An antibody against the strand surface of a bacterial lectin

The surface covered by this antibody was a broad spread of beta strands with a few adjoining loops, on a lectin from the Terrabacteria group. It offered exposed backbone, hydrophobic side chains and charges of both signs.

The target sequence, possibly one domain of the lectin: MVKMEVSFQGRGRLLGQEITDTGTYWQTIRPGGILYGEGHVLFMTSAGDIVDWVGGGIGRPIGPGYKASYGVWGSAQTSSEKLARLGQVADVLEYEVEEDGSYRWTMWEWIGGGMSAEEAASAR

The starting antibody Fv: VH: QVQLVQSGAEVKKPGSSVKVSCKASGGSLRGFWISWVRQAPGQGLEYLGEVELEDGLTNYNKKFKGRVTITADKSTSTAYMELSSLRSEDTAVYYCARFNFFIPVGDENLDYWGQGTMVTVSS VL: DVVMTQSPLSLPVTLGQPASISCRSSQSLVYPYVPNWVNWFQQRPGQSPRRLIYKASDRASGVPDRFSGSGSGTDFTLKISRVEAEDVGVYYCMQSLRVTPTFGQGTKLEIK

Modelled complex:
Amino acid sequence: MVKMEVSFQGRGRLLGQEITDTGTYWQTIRPGGILYGEGHVLFMTSAGDIVDWVGGGIGRPIGPGYKASYGVWGSAQTSSEKLARLGQVADVLEYEVEEDGSYRWTMWEWIGGGMSAEEAASAR
Amino acid sequence: QVQLVQSGAEVKKPGSSVKVSCKASGGSLRGFWISWVRQAPGQGLEYLGEVELEDGLTNYNKKFKGRVTITADKSTSTAYMELSSLRSEDTAVYYCARFNFFIPVGDENLDYWGQGTMVTVSS
Amino acid sequence: DVVMTQSPLSLPVTLGQPASISCRSSQSLVYPYVPNWVNWFQQRPGQSPRRLIYKASDRASGVPDRFSGSGSGTDFTLKISRVEAEDVGVYYCMQSLRVTPTFGQGTKLEIK
């Protein structure tokens, strides 16, 4: 089993606030070239709020280099009163990596029951 | 391979504005941030702000208090930094840069810097 | 904003001898499970800066192994095991963990 560690840092928005997203994930290649990974991400807002995020995902290469597309799941924890709602929902994400390693992700909160999706965050 | 090419040197009077361009070639526009950093003569490096080339998202160093405007034109892959109400203290070399923050273990990754643009503010 | 304070600001070194530059942040930059994102840059005379170190201790591509970074929390160090003539320039630490990245004041390395 081959494991690859990836570290990344990006910029984005979380519930309208400017953030950095800093993270590490560990990835293995499954049969059929399927990418499976699990990791941790820290979101820091410009106001100093901290959100600890844990999740995993399934992806597949779709081109040369690092080009790949992932469906991702996760959840957040935070002691921030302003961001407390993030700890009360599940997350689903689309995560895309380009040939040169540039990336973007978009995160939606999945509330359940009514199948309402609202964009909570994105980074590039 | 990514390349960043900046516009040429400028001489400006106090109170005016300057707009510096940074054209990116190579690489993907998605997740491509251009950061602006300046260096006054004999001084250190100072972050001004940044823009993401595809969507135009920006972050600013609040110390400039609205004097800096950073924009992107995705059709030309060009970032712009405009500094208004110029003072003599704004005399500096202005750099654009793309920092590489996606790093698999064992991979070779490089930051890319423009060549720098000298902006001189004098009466 | 996080203030990064470098010491010394001027560092004359004999060719072939070690050099050490310290950088202190005004706030802790260490969080569990997350890379400690402190960078070191080198600016040779007349050139654009280049990154030597990222994540406090990892060398960027093409950087000689005589350069090493270390540190955690608020205290970070760049070391050059044997200074060469090409190492002349100014060295900057930088944190990129917060929304506004901040640089240290710079350390000018000179050959005695």

Every structure and every effect on binding described here came from computation, and none from an experiment. I mark antibody residues H: for the heavy chain and L: for the light, numbered sequentially along each chain, and leave lectin residues without a prefix. Each design was made from the best design so far, and its swaps were kept only if predicted binding improved.

We began with H:Glu52Asp + L:Ser96Asn + L:Val99Asn. The glutamate had rested on Arg124, the serine had hydrogen-bonded to Gln9, and the valine had lain against Glu18, Ile19, Thr45 and Ser46. Modeled together, these swaps appeared to impair binding severely. L:Asn96 still bonded to Gln9, but the other two positions lost most of their contact, and neighboring hydrogen bonds to Arg13 and Thr20 disappeared. A shorter acid and a polar replacement for valine may both have loosened the fit.

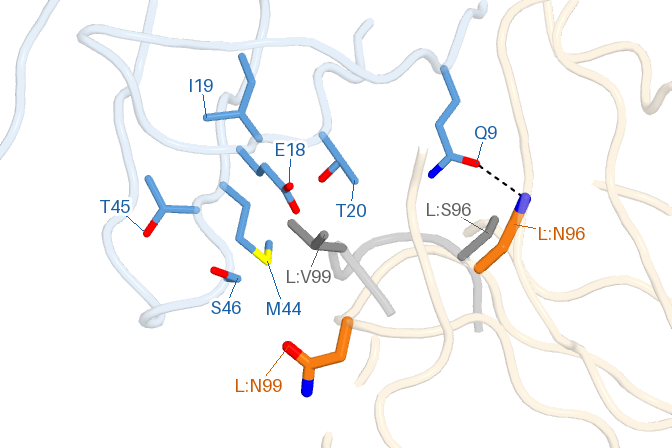
L:Val99Asn and L:Ser96Asn near Gln9, Glu18, Ile19 and Ser46, with old side chains gray, new ones orange and lectin residues blue. The close-ups each come from a single predicted structure, whose polar contacts are dashed; the text goes by what most predictions agree on, which may be fewer bonds.

Next came L:Tyr31Asp, in the first light-chain loop, where the ring had covered Leu42, Met44 and Ile50. Owing to this swap, the complex was predicted to weaken greatly. The antibody could not be placed reliably, so its new contacts were unknown, but a small charged group was probably a poor partner for that greasy patch.

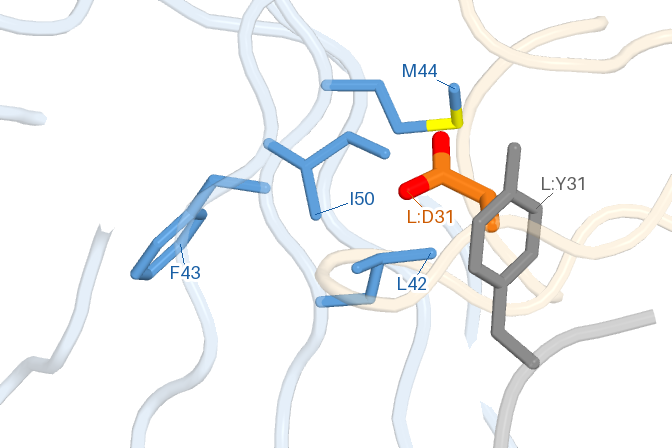
L:Tyr31Asp laid onto the earlier pose, beside Leu42, Met44 and Ile50.

In H:Ser28Ala + H:Arg30Lys + H:Arg98Gly, the serine had touched Glu98 and Asp100, H:Arg30 had formed salt bridges with Glu96 and Glu98, and H:Arg98 had grazed Ser102. In predicted binding, the advantage went to the best design so far. The lysine held Glu98 but lost Glu96, the alanine touched Asp100 without the earlier hydrogen bond, and the glycine made no lasting contact. Arginine's broad tip may have spanned the glutamates better, though no swap was isolated.

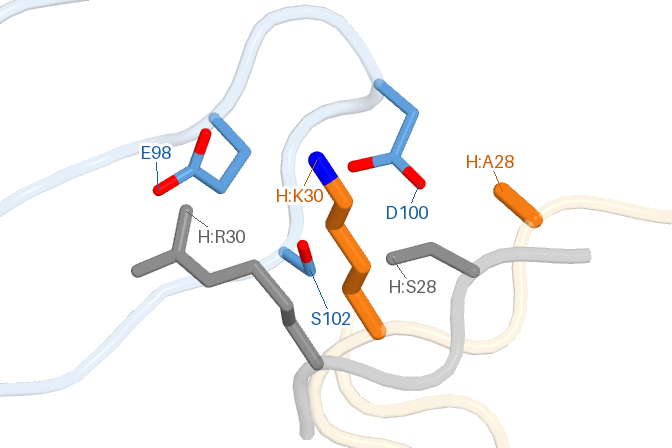
H:Arg30Lys and H:Ser28Ala near Glu98, Asp100 and Ser102, with the old antibody laid onto the new pose.

Then came H:Phe101Ser + L:Tyr33Leu + L:Trp37Tyr. The phenylalanine had packed and paired backbones with Gln9, the tyrosine had leaned on His40, and the tryptophan had covered Phe8, Gln9 and Thr22. In the model, this combination appeared to impair binding badly. H:Ser101 hardly reached Gln9 and L:Tyr37 missed Phe8, although L:Leu33 kept His40 and added a backbone hydrogen bond to Thr24. The loss of aromatic surface likely outweighed that gain.

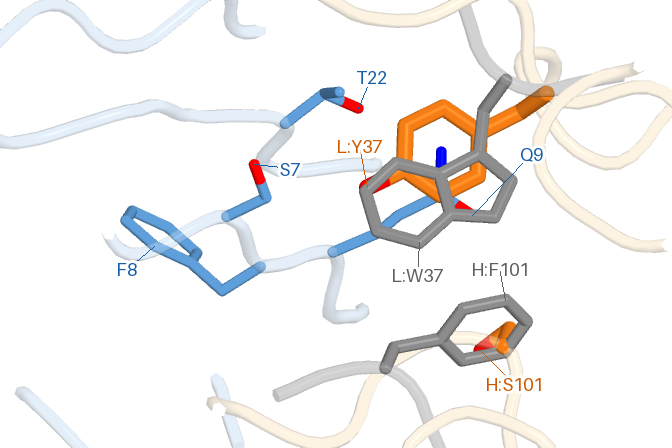
L:Trp37Tyr and H:Phe101Ser beside Phe8, Gln9 and Thr22.

L:Tyr31Leu returned us to the ring over Leu42, Met44 and Ile50. With this swap, the computed complex weakened. Leucine retained Leu42 and Met44 but fell short of Ile50. The loss was milder than with aspartate, suggesting that this patch rewarded both hydrophobic character and reach.

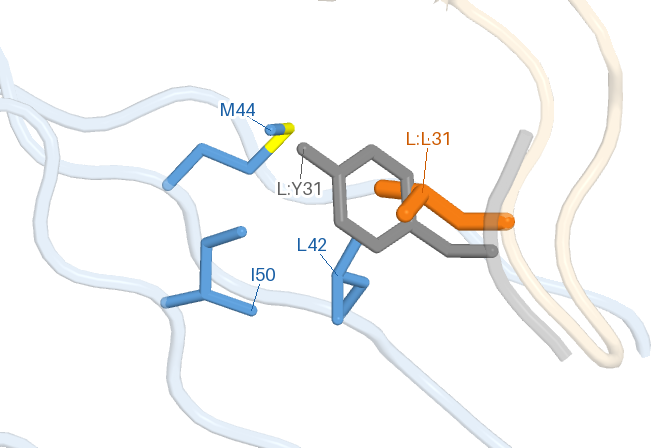
L:Tyr31Leu against Leu42, Met44 and Ile50.

H:Arg30Ser + H:Leu57Gly + H:Phe101Ile changed the residues that had met Glu96 and Glu98, Arg124, and Gln9, respectively. The predicted comparison favored the best design so far. The serine made no salt bridges, the glycine only brushed Arg13, and the isoleucine kept the backbone bond to Gln9 without the packing. Nearby, H:Asp55 lost its bridges to Arg104 and Arg124, so lost charge pairing plausibly contributed.

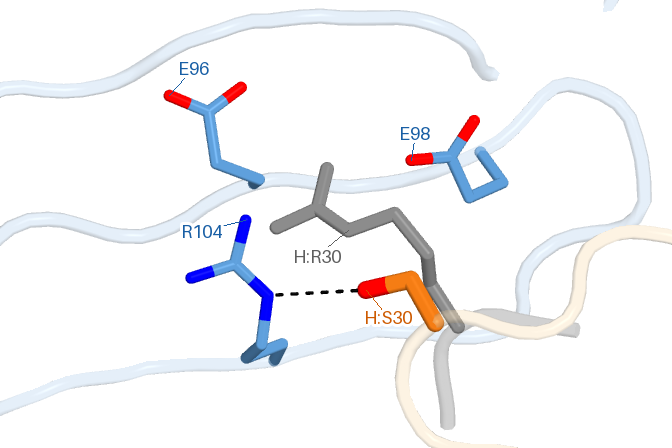
H:Arg30Ser near Glu96, Glu98 and Arg104.

In H:Glu50Gln + H:Asn59Lys + H:Ile103Leu, the glutamate had formed a salt bridge with Arg11, the asparagine had bonded to Arg13, and the isoleucine had paired backbones with Ser7. When modeled, these swaps appeared to impair binding sharply. No trustworthy arrangement emerged, so contacts could not explain why. Removing an acid and adding a lysine beside the lectin's arginines may have turned attraction into repulsion.

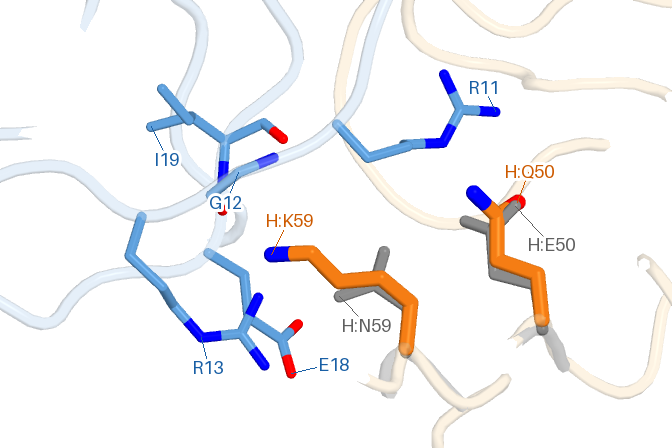
H:Asn59Lys and H:Glu50Gln laid onto the earlier pose, near Arg11, Arg13 and Glu18.

The next design was H:Ser28Lys + H:Phe102Gln + L:Val99Asp. The serine had met Glu98 and Asp100, the phenylalanine had nestled among Val6, Tyr66, Val97, Gly101 and Tyr103, and the valine had covered the patch around Ile19. Through these swaps, the complex was expected to weaken greatly. All three replacements made only glancing contact. Polar groups had replaced hydrophobic ones at two sites, and Glu18 may have repelled the aspartate, but their shares could not be separated.

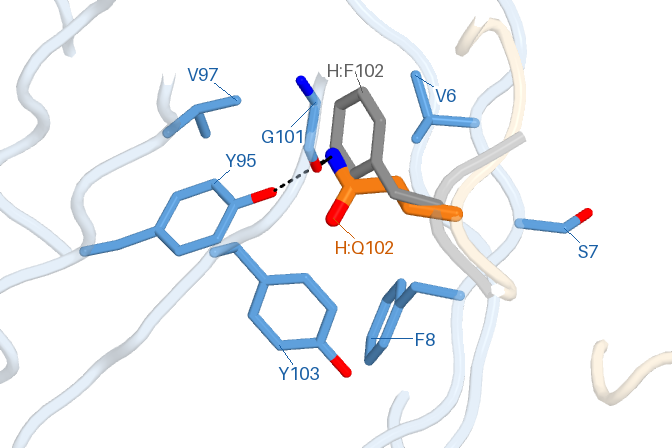
H:Phe102Gln among Val6, Phe8, Val97 and Tyr103.

H:Ile103Thr altered the third heavy-chain loop, where the isoleucine had paired backbones with Ser7. Against the best design so far, still the starting antibody, the predicted advantage went to the variant, and the swap was kept. Threonine made the same backbone bond. Elsewhere, H:Arg98 gained a salt bridge to Asp100 and a hydrogen bond to Ser102, while H:Asn100 bonded to the backbone of Asp100. The benefit may therefore have come from how the loop settled.

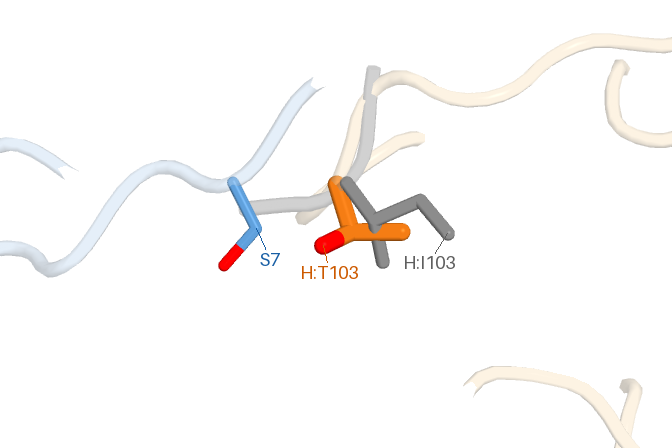
H:Ile103Thr beside Ser7.

On that background came H:Pro104Ile, where the proline had touched Met4, Val6 and Tyr66 and bonded to Tyr66 through its backbone. The modeled swap appeared to leave binding essentially unaffected and was set aside. Isoleucine covered the same residues without that bond, H:Asp107 gained a hydrogen bond to Tyr66, and H:Asn100 released Asp100. These changes perhaps offset one another.

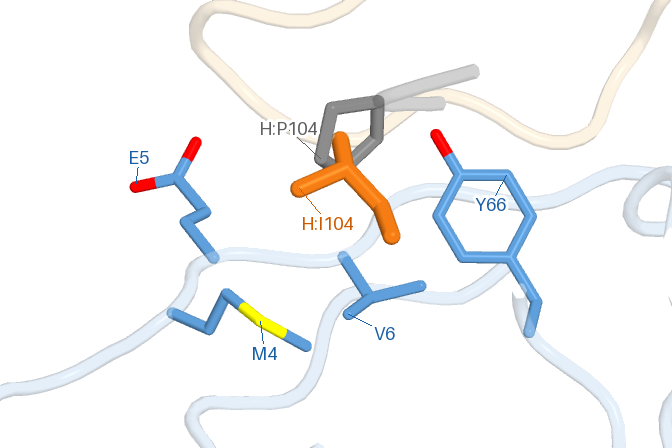
H:Pro104Ile near Met4, Val6 and Tyr66.

H:Pro104Ala put a smaller residue against the same Met4, Val6 and Tyr66. With it, the complex was predicted to hold about as before, so proline stayed. Alanine lost Val6 but kept the others, and H:Asp107 again engaged Tyr66. Neither proline's ring nor its size seemed essential here.

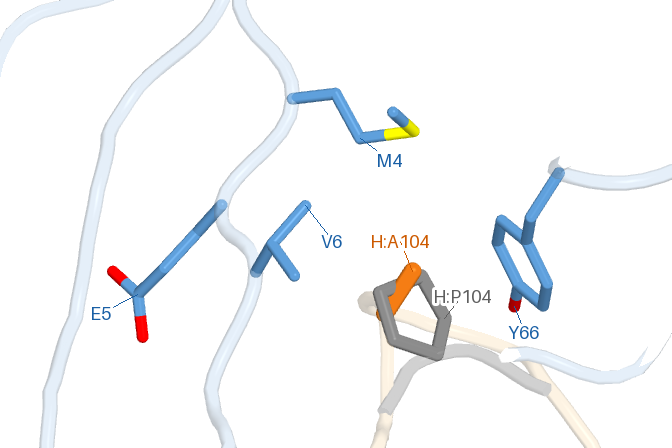
H:Pro104Ala near Met4, Val6 and Tyr66.

H:Phe102Gly removed the ring lying among Val6, Tyr66, Val97, Gly101 and Tyr103. Against the best design so far, predicted binding was roughly a tie, and the swap was not adopted. Glycine only skimmed the lectin, and H:Arg30 lost Glu96, but H:Pro104 reached Phe8, H:Glu50 settled against Arg11, and H:Asn59 met Glu18. Such readjustment may have compensated for the missing ring.

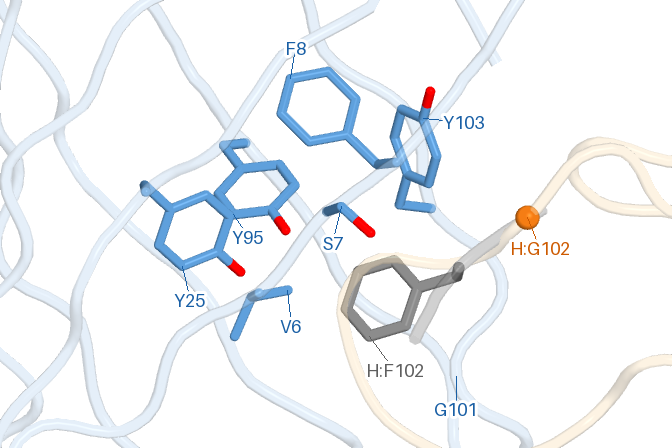
H:Phe102Gly near Val6, Phe8, Gly101 and Tyr103.

Then came H:Phe102Gly + H:Pro104Ser + L:Val30Leu. The phenylalanine had occupied the patch around Val6 and Tyr103, the proline had touched Met4, Val6 and Tyr66, and the valine had made no lasting contact. Modeled as a set, the swaps appeared to enhance binding, and all were kept. H:Gly102 now paired backbones with Gln9, H:Ser104 with Ser7, and H:Thr103 with Gly101, although H:Arg98 released Asp100 and Ser102. L:Leu30 remained out of steady contact. Since glycine alone had tied, the extra freedom from replacing proline may have let the loop realign along the strand, though a light-chain contribution could not be excluded.

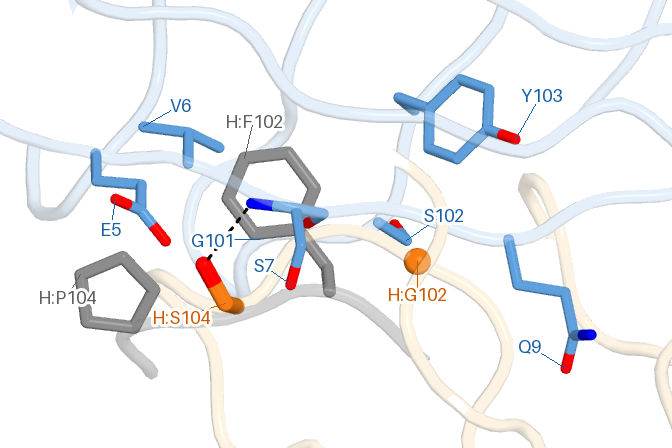
H:Phe102Gly and H:Pro104Ser alongside Ser7, Gln9 and Gly101.

In H:Thr103Ile + H:Glu108Lys + L:Pro101Val, the threonine had by now been lying on Val6, Phe8 and Tyr103, while the glutamate had grazed Ser7 and the proline Arg11. Owing to these swaps, the complex was predicted to strengthen, and they were kept. Isoleucine preserved the backbone bond to Gly101 and extended the packing to Val97 and Gly101. The lysine bonded to Ser102, H:Arg98 regained Asp100 and Ser102, and L:Val101 only brushed Arg11. The realigned H:103 faced hydrophobic surface, which may explain why isoleucine now suited a position where threonine had earlier done better. Reversing a charge near Asp100 could also have helped.

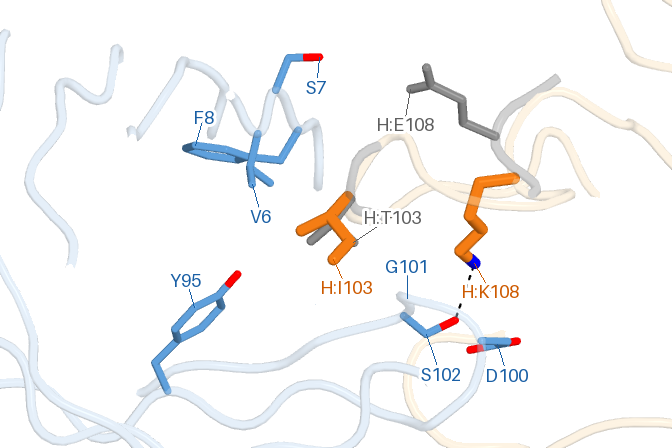
H:Thr103Ile and H:Glu108Lys near Val6, Phe8, Asp100 and Ser102.

That design was the best overall, with predicted binding far better than at the start and a confidently modeled interface. It carried H:Phe102Gly + H:Pro104Ser + H:Glu108Lys + L:Val30Leu + L:Pro101Val, with H:103 back at its original isoleucine.

The final antibody: VH: QVQLVQSGAEVKKPGSSVKVSCKASGGSLRGFWISWVRQAPGQGLEYLGEVELEDGLTNYNKKFKGRVTITADKSTSTAYMELSSLRSEDTAVYYCARFNFGISVGDKNLDYWGQGTMVTVSS VL: DVVMTQSPLSLPVTLGQPASISCRSSQSLLYPYVPNWVNWFQQRPGQSPRRLIYKASDRASGVPDRFSGSGSGTDFTLKISRVEAEDVGVYYCMQSLRVTVTFGQGTKLEIK

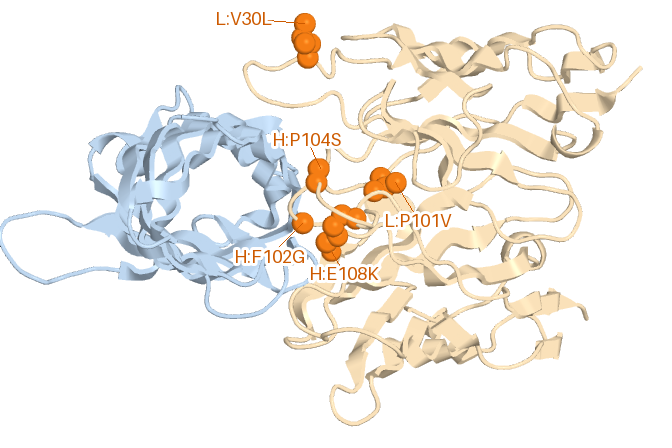
The whole final complex, with the lectin pale blue, the antibody pale orange and side chains that differ from the start as orange spheres.

So what did this lectin want? Along Ser7 to Gln9, the predictions favored a heavy-chain loop able to pair backbones, with glycine at H:102, serine at H:104, and a hydrophobic H:103 between them facing Val6, Phe8, Val97 and Tyr103. The clearest side-chain preference was for a large aromatic at L:31 over Leu42, Met44 and Ile50.

On the less certain evidence of combined swaps, they favored aromatics at H:101 and L:37 around Gln9, valine at L:99, and complementary polar groups: arginine at H:30 for Glu96 and Glu98, glutamate at H:50 for Arg11, asparagine at H:59 for Arg13, and basic residues at H:98 and H:108 near Asp100 and Ser102. They argued against shrinking those aromatics, putting small polar or acidic groups at L:31 or L:99, and bringing positive charge up to Arg11 and Arg13.